The target is the large ribosomal subunit protein uL22 from Bilateria, possibly a single domain of it.

Target sequence: MGKSRGYSLKNIDLQNYCKAKASSMPVHFKNTVEVANVLRGKTIKRANAYLKNVIAKKECVPFKKFKGGVGRCAQAKQFKVTQGRWPRKSARFLLDLLRNAVSNAEYKGMDTDRLHILHIKVNSAPLNRRRTFRAHGHITPYMSHQSHLEVVLAEKE

Starting minibinder sequence: PPPTDFPSEEAEDEVVDAQFDFLDRLEAELEAEAPRFSPAIVREGEERLEVLRLYLIAIFISSSKARKRRLWREFYRARRGYLRAFRRWVRQQ

Structure prediction before any mutation:
């Protein structure tokens, strides 16, 4: 708070948002990015329903950024594109992330019926090999990284 | 100058999301340079990026156009300050 002297930020009501994180999740980066792109801006209720429908193959995930080799899908019409898939693993992990975020929001006394998904961050963890290797003293063949997931939920006033 | 007024709430929310993506890229750049920076510089960079994220959250939450315009101006000022600081830190290495 001390860094914002000339700014109005320190007067912001921090009760209207919450976050949740999931580190090192074993999910495909490209699939998870495409699912996250659909979820941004949705209510929690709609997002949960959509993810369950993806798992059930009742709604697809449109592939807009990573289109190579992606087949045509009639369900993609609702997104005004032709290509889509049903990445069940990514959908399940995002459901779990949303569940954790909603739990945090409930603990803060937020109205979960009014929550929107403001942002979902999907990164490959930057390889911090120096810290990891110095702590263990050895490089192992299992060096693959998964995705870091973070979600921000907020209530609009 | 970057925009502080938008034709719809939906258009503004799309820009908020795009700015979050931009901040995520700035964080990735900071992390890539972190071994070359002092721990104090890395901490300052992380704190400034978090302040920028809080501005975007405040903009998303607010229903006041006047408050949003002020928050956007402050956001852009702080973002410009971060970009200048980052360039300085890189040059000093």

All structures and outcomes below are computed by a model, and none has been tested experimentally.

The first step makes the mutation E50->R in helix 2 of the binder, where the glutamate forms a salt bridge with target K19. Predicted affinity falls sharply, and the model cannot place the variant on the target with confidence. Reversing the charge probably turns an attraction to the lysine into repulsion. The starting design is kept.

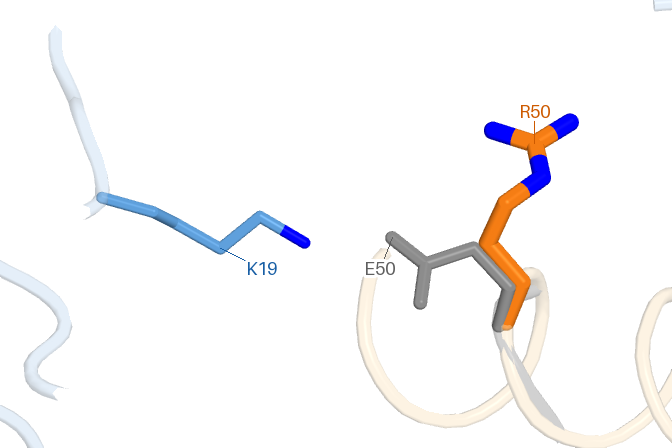
E50->R near target K19, with the variant laid onto the earlier design's pose, the old side chain in gray, the new one in orange and target residues in blue. Dashes in these pictures mark polar contacts in a single prediction; only those that persist from model to model count as bonds in the text.

The second step combines E9->Y and E27->D in helix 1 with E47->K in helix 2. Binder E9 lies against target K156 and pairs with its charge, E27 forms a salt bridge with target K121, and E47 has no consistent partner. Predicted binding is much weaker, with no reliable pose, and the mutations are dropped. Removing one acid and shortening another may cost the links to both lysines, although the three effects cannot be separated.

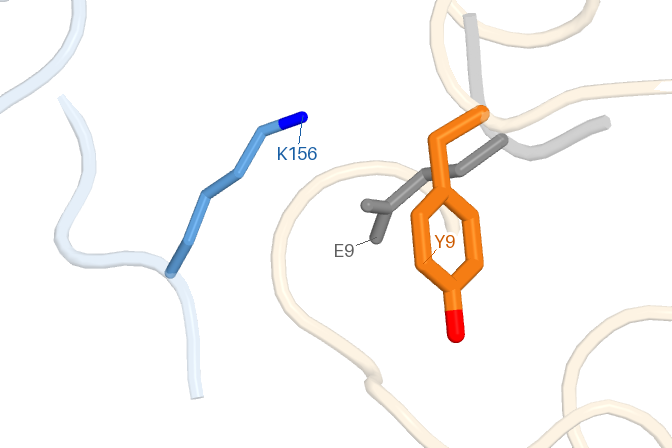
E9->Y beside target K156.

The third step, L54->P, replaces a helix 2 leucine that rests on target L9 and Y17. The variant is less likely to bind, by the model, and is set aside. Its placement is uncertain, but proline lacks a backbone amide hydrogen and probably distorts the helix while also giving up the leucine's hydrophobic contact.

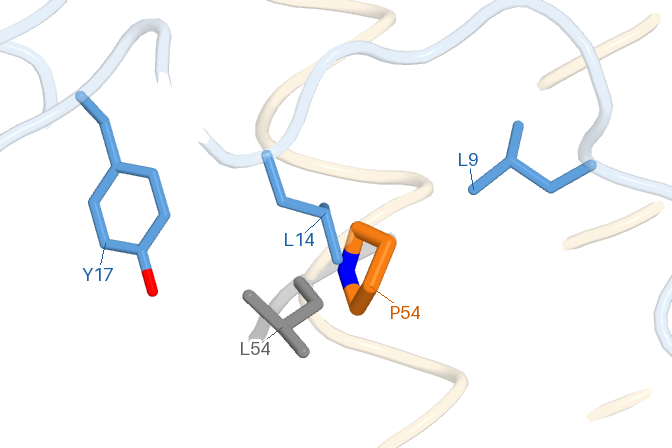
L54->P with target L9, L14 and Y17.

The fourth step makes S63->K in the loop after helix 2, where the serine hydrogen-bonds to target E157 through both backbone and side chain. This is predicted to impair binding, so the serine stays. The lysine does not pair with E157 and instead lies near the like charge of target R114. Binder I61 also loses its packing and backbone hydrogen bond with E157, despite new contacts elsewhere, including one with target L14. The small serine seems to help hold the end of the target chain against the binder.

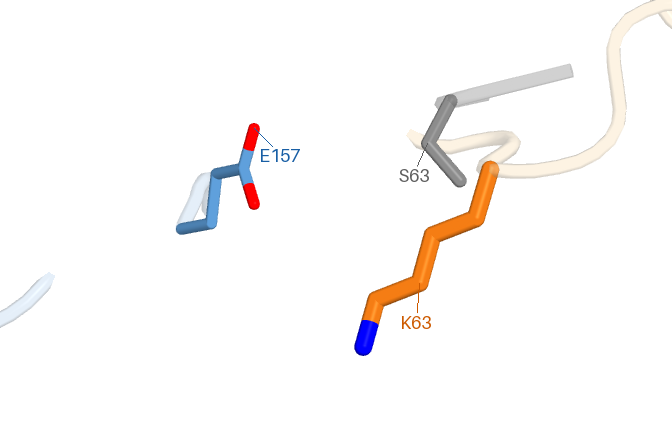
S63->K beside target E157.

The fifth step brings together D21->E, R53->V and L71->I, one in each helix. Binder D21 only grazes target R40 and H119, R53 sits close to the similarly charged target K121, and L71 just reaches target S8. Predicted affinity drops steeply, no dependable pose emerges, and the set is discarded. The original contacts do not explain so large a loss. One possibility is that valine and isoleucine, both branched at the beta carbon, suit these helices poorly.

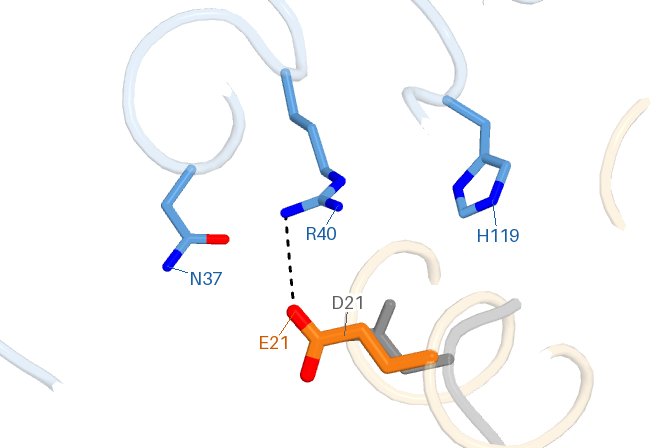
D21->E with target N37, R40 and H119.

The sixth step is I61->K, at the end of helix 2. The isoleucine packs against target N16, A154 and E157, and its backbone hydrogen-bonds to that of E157. By the model, the variant is far less likely to bind, and the starting design remains the best design so far. With no trustworthy pose the cause is unclear, though a flexible lysine may fail to reproduce the isoleucine's packing.

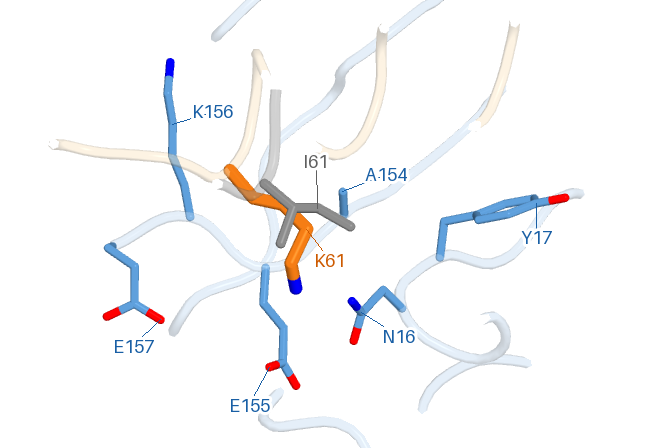
I61->K with target N16, Y17 and A154 to E157.

The seventh step combines D17->Y, R53->Q and I61->R. In helix 1, binder D17 forms a salt bridge with target R40 and a hydrogen bond to target H119. Binder R53 is near target K121, and I61 contacts target N16, A154 and E157. Predicted binding is stronger, and this variant becomes the best design so far. In a shifted pose, the new tyrosine lies on target R40, G41 and L118, while binder D21 takes over the salt bridge to R40. Q53 removes a likely repulsion and lightly touches target K19. R61 keeps the packing on N16 and A154 and the backbone bond to E157, and adds a salt bridge with E157 and hydrogen bonds to the backbones of target N16 and E155. Binder E74 loses contacts with target Y7 and S8. No single mutation can be credited, but a positive charge is evidently tolerated at position 61, where arginine's guanidinium group may bridge partners that lysine cannot.

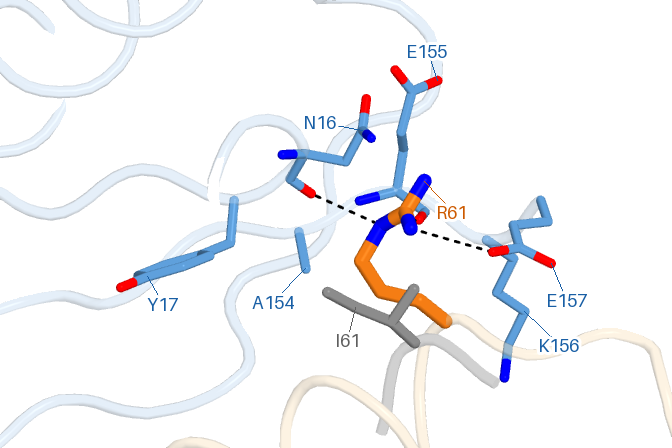
I61->R with target N16, Y17 and A154 to E157.

The eighth step adds D24->Q, Q53->E and A58->H to this design. Binder D24 hydrogen-bonds to target H119 and packs against K121, Q53 brushes target K19, and A58 touches target I12. Predicted affinity falls, and none of the three is retained. The pose moves, with Q24 keeping the aspartate's contacts and bonding to the backbone of target V122, and H58 reaching target L9 as well as I12. E53 pairs with K19 but also approaches the acidic target E150. That repulsion, or the loss of a negative charge beside K121, may outweigh the added contacts.

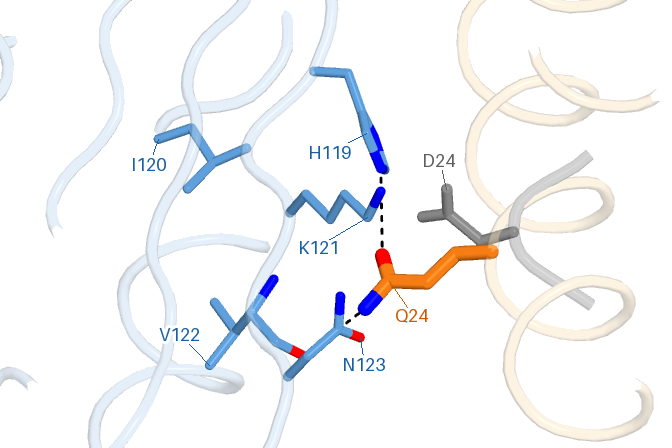
D24->Q with target residues H119 to N123.

The ninth step tries D21->E alone, now that the binder's aspartate forms a salt bridge with target R40. Predicted binding is essentially unchanged, and D21 is kept. The glutamate makes the same salt bridge, so either acid appears to serve. This points toward the other two mutations as the source of the loss in the fifth step, although the background differs.

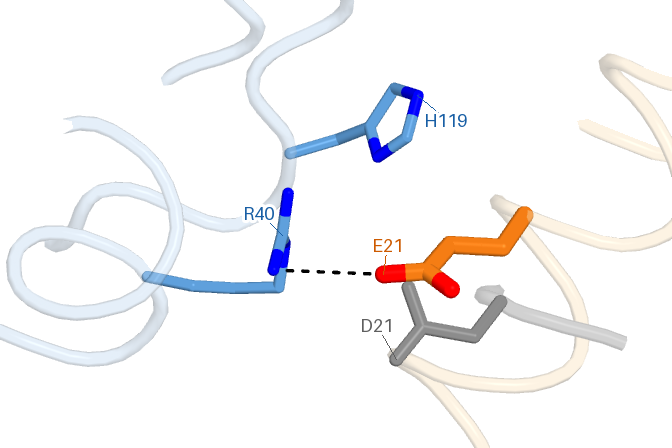
D21->E with target R40 and H119.

The tenth step makes F60->W in helix 2. The phenylalanine lies across target H116, L118, A154 and K156, and its backbone hydrogen-bonds to K156. The mutation is predicted to improve binding and is carried forward. Tryptophan preserves these contacts and extends to target E155, so its larger ring probably covers this strand surface more fully. As the pose adjusts, binder L71 and E74 gain contacts with target S8, while binder E9 stops packing against K156 but keeps the salt bridge.

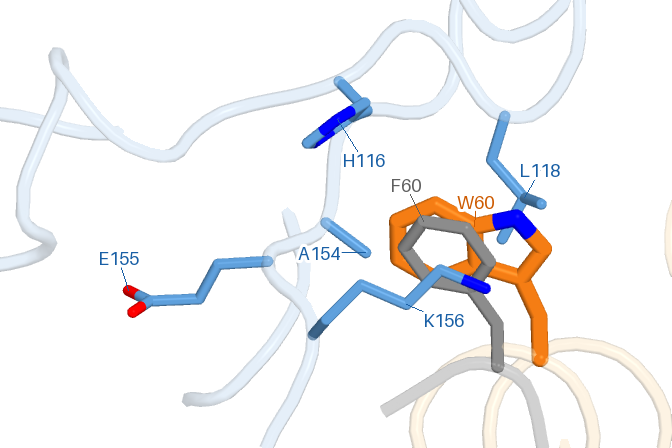
F60->W with target H116, L118, A154, E155 and K156.

The eleventh step combines W60->M with R67->F and L71->W in helix 3. Binder W60 covers the surface just described, R67 forms a salt bridge with target E157, and L71 rests on target S8. Predicted affinity falls a long way, the model finds no convincing pose, and the mutations are rejected. Loss of the broad ring, loss of the charge pair and added bulk near S8 could each contribute.

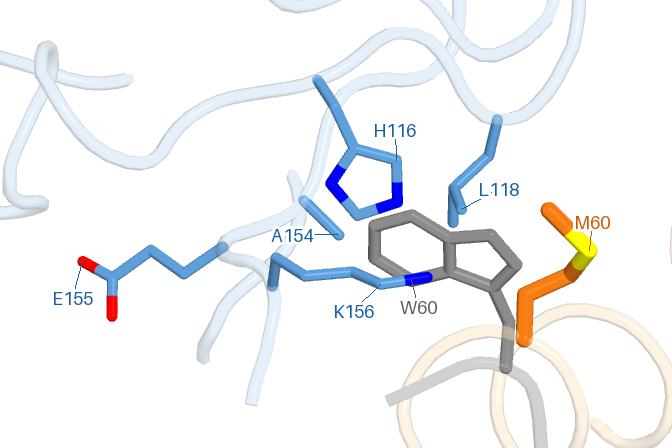
W60->M with target H116, L118, A154, E155 and K156.

The twelfth step, F20->H, alters a helix 1 residue that packs against target L118 and H119. Predicted binding is weaker, so F20 remains. The histidine still touches H119 but no longer L118, which suggests that a smaller, more polar ring is a poor partner for the leucine.

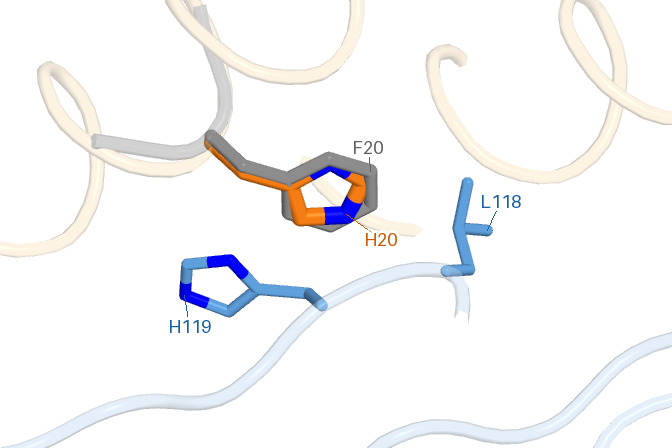
F20->H with target L118 and H119.

The thirteenth step makes L54->Q, A58->Y and S62->R. Binder L54 now contacts target L9, L14 and Y17, while A58 and the loop residue S62 only skim target L9 and E157, respectively. Together they are predicted to impair binding severely and are not kept. Q54 retains L9 and Y17 and hydrogen-bonds to the latter, but loses L14. Y58 meets target I12 and the backbone of D13, and R62 pairs with E157. The pose shifts, bringing binder E44 and R48 onto target Y7 as L71 and E74 lose contacts with S8. The new polar bonds may not repay placing an amide in a hydrophobic patch and a bulky ring beside it.

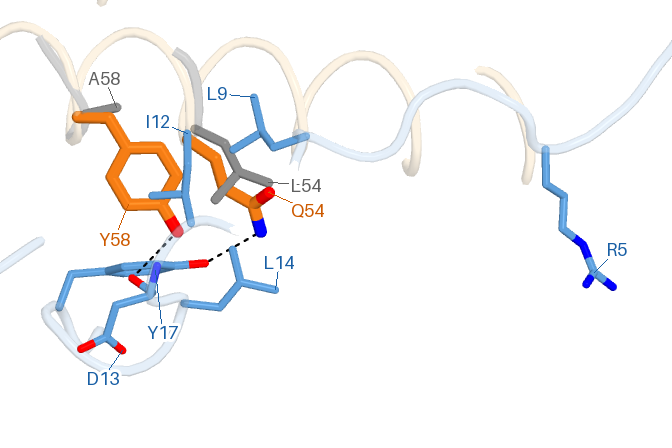
L54->Q and A58->Y with target R5, L9, I12, D13, L14 and Y17.

The fourteenth step combines R48->T, Y55->M and R61->Y, all in helix 2. Binder R48 has no regular partner, Y55 packs on target L9 and hydrogen-bonds to the backbone of G6, and R61 links target N16, A154, E155 and E157. The variant is much less likely to bind, by the model, and is discarded. In the altered pose, T48 grazes target S4, and M55 moves to target Y7 without the hydrogen bond. Y61 packs along target N16 and E155 to E157 and keeps the backbone bond to E157, but lacks the salt bridge and the bond to E155. Binder W60 also loses A154 and E155, so a looser hold on the end of the target chain is a plausible cause.

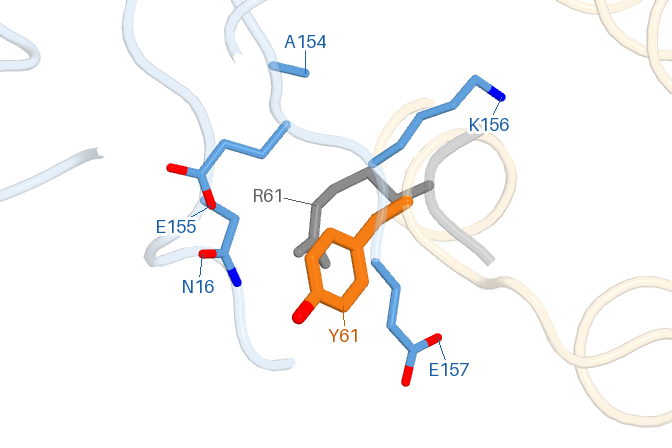
R61->Y with target N16 and A154 to E157.

The fifteenth step makes R48->I, S62->A and E74->M. Binder R48 lacks a stable contact, S62 lightly touches target E157, and E74 in helix 3 packs on target G6 and S8 and hydrogen-bonds to the backbone and side chain of S8. Predicted affinity stays about level, and the best design so far is retained. M74 keeps only a faint contact with S8, and A62 behaves like the serine. The pose shifts, with I48 resting on target Y7, binder V51 on target L9, and binder Y55 leaving L9 for I12 and the S8 backbone. These gains may offset the lost hydrogen bonds.

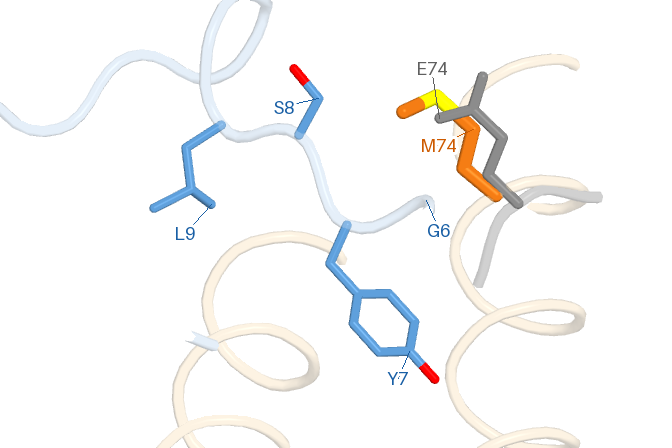
E74->M with target G6, Y7, S8 and L9.

The best design overall comes from the tenth step and carries D17->Y, R53->Q, F60->W and I61->R. Its predicted binding is much stronger than that of the starting design, and its interface is modelled with confidence.

Final sequence: PPPTDFPSEEAEDEVVYAQFDFLDRLEAELEAEAPRFSPAIVREGEERLEVLQLYLIAIWRSSSKARKRRLWREFYRARRGYLRAFRRWVRQQ

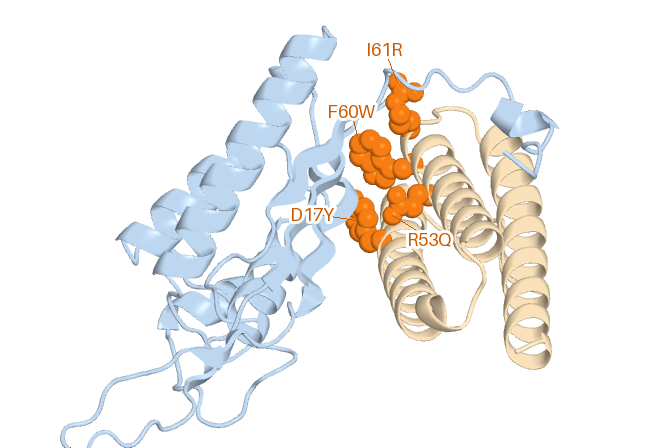
The final complex, with the target in pale blue, the binder in pale orange and the side chains that differ from the start as orange spheres.

Against this target, the predictions favor a hydrophobic center made of binder F20, I57 and W60, which together cover target H116, L118, H119, V152 and A154. Tryptophan is preferred to phenylalanine at binder position 60, and phenylalanine to histidine at 20. Binder L54 and Y55 extend this surface over the patch around target L9. At the end of the target chain, the model favors a small serine at binder position 63, with the arginines at 61 and 67 pairing with target E157. Tyrosine at 17 and neutral glutamine at 53 accompany R61, though their benefit is established only for the three together. Around the center, acids at binder positions 9, 13, 21 and 27 meet target K156, R40 and K121, and D24 bonds to target H119. The contacts of helix 3 with target S8 appear more replaceable. The predictions argue against arginine at binder position 50, proline at 54 and lysine at 61 or 63, and, less certainly, against a polar residue at 54 or a bulky one at 58.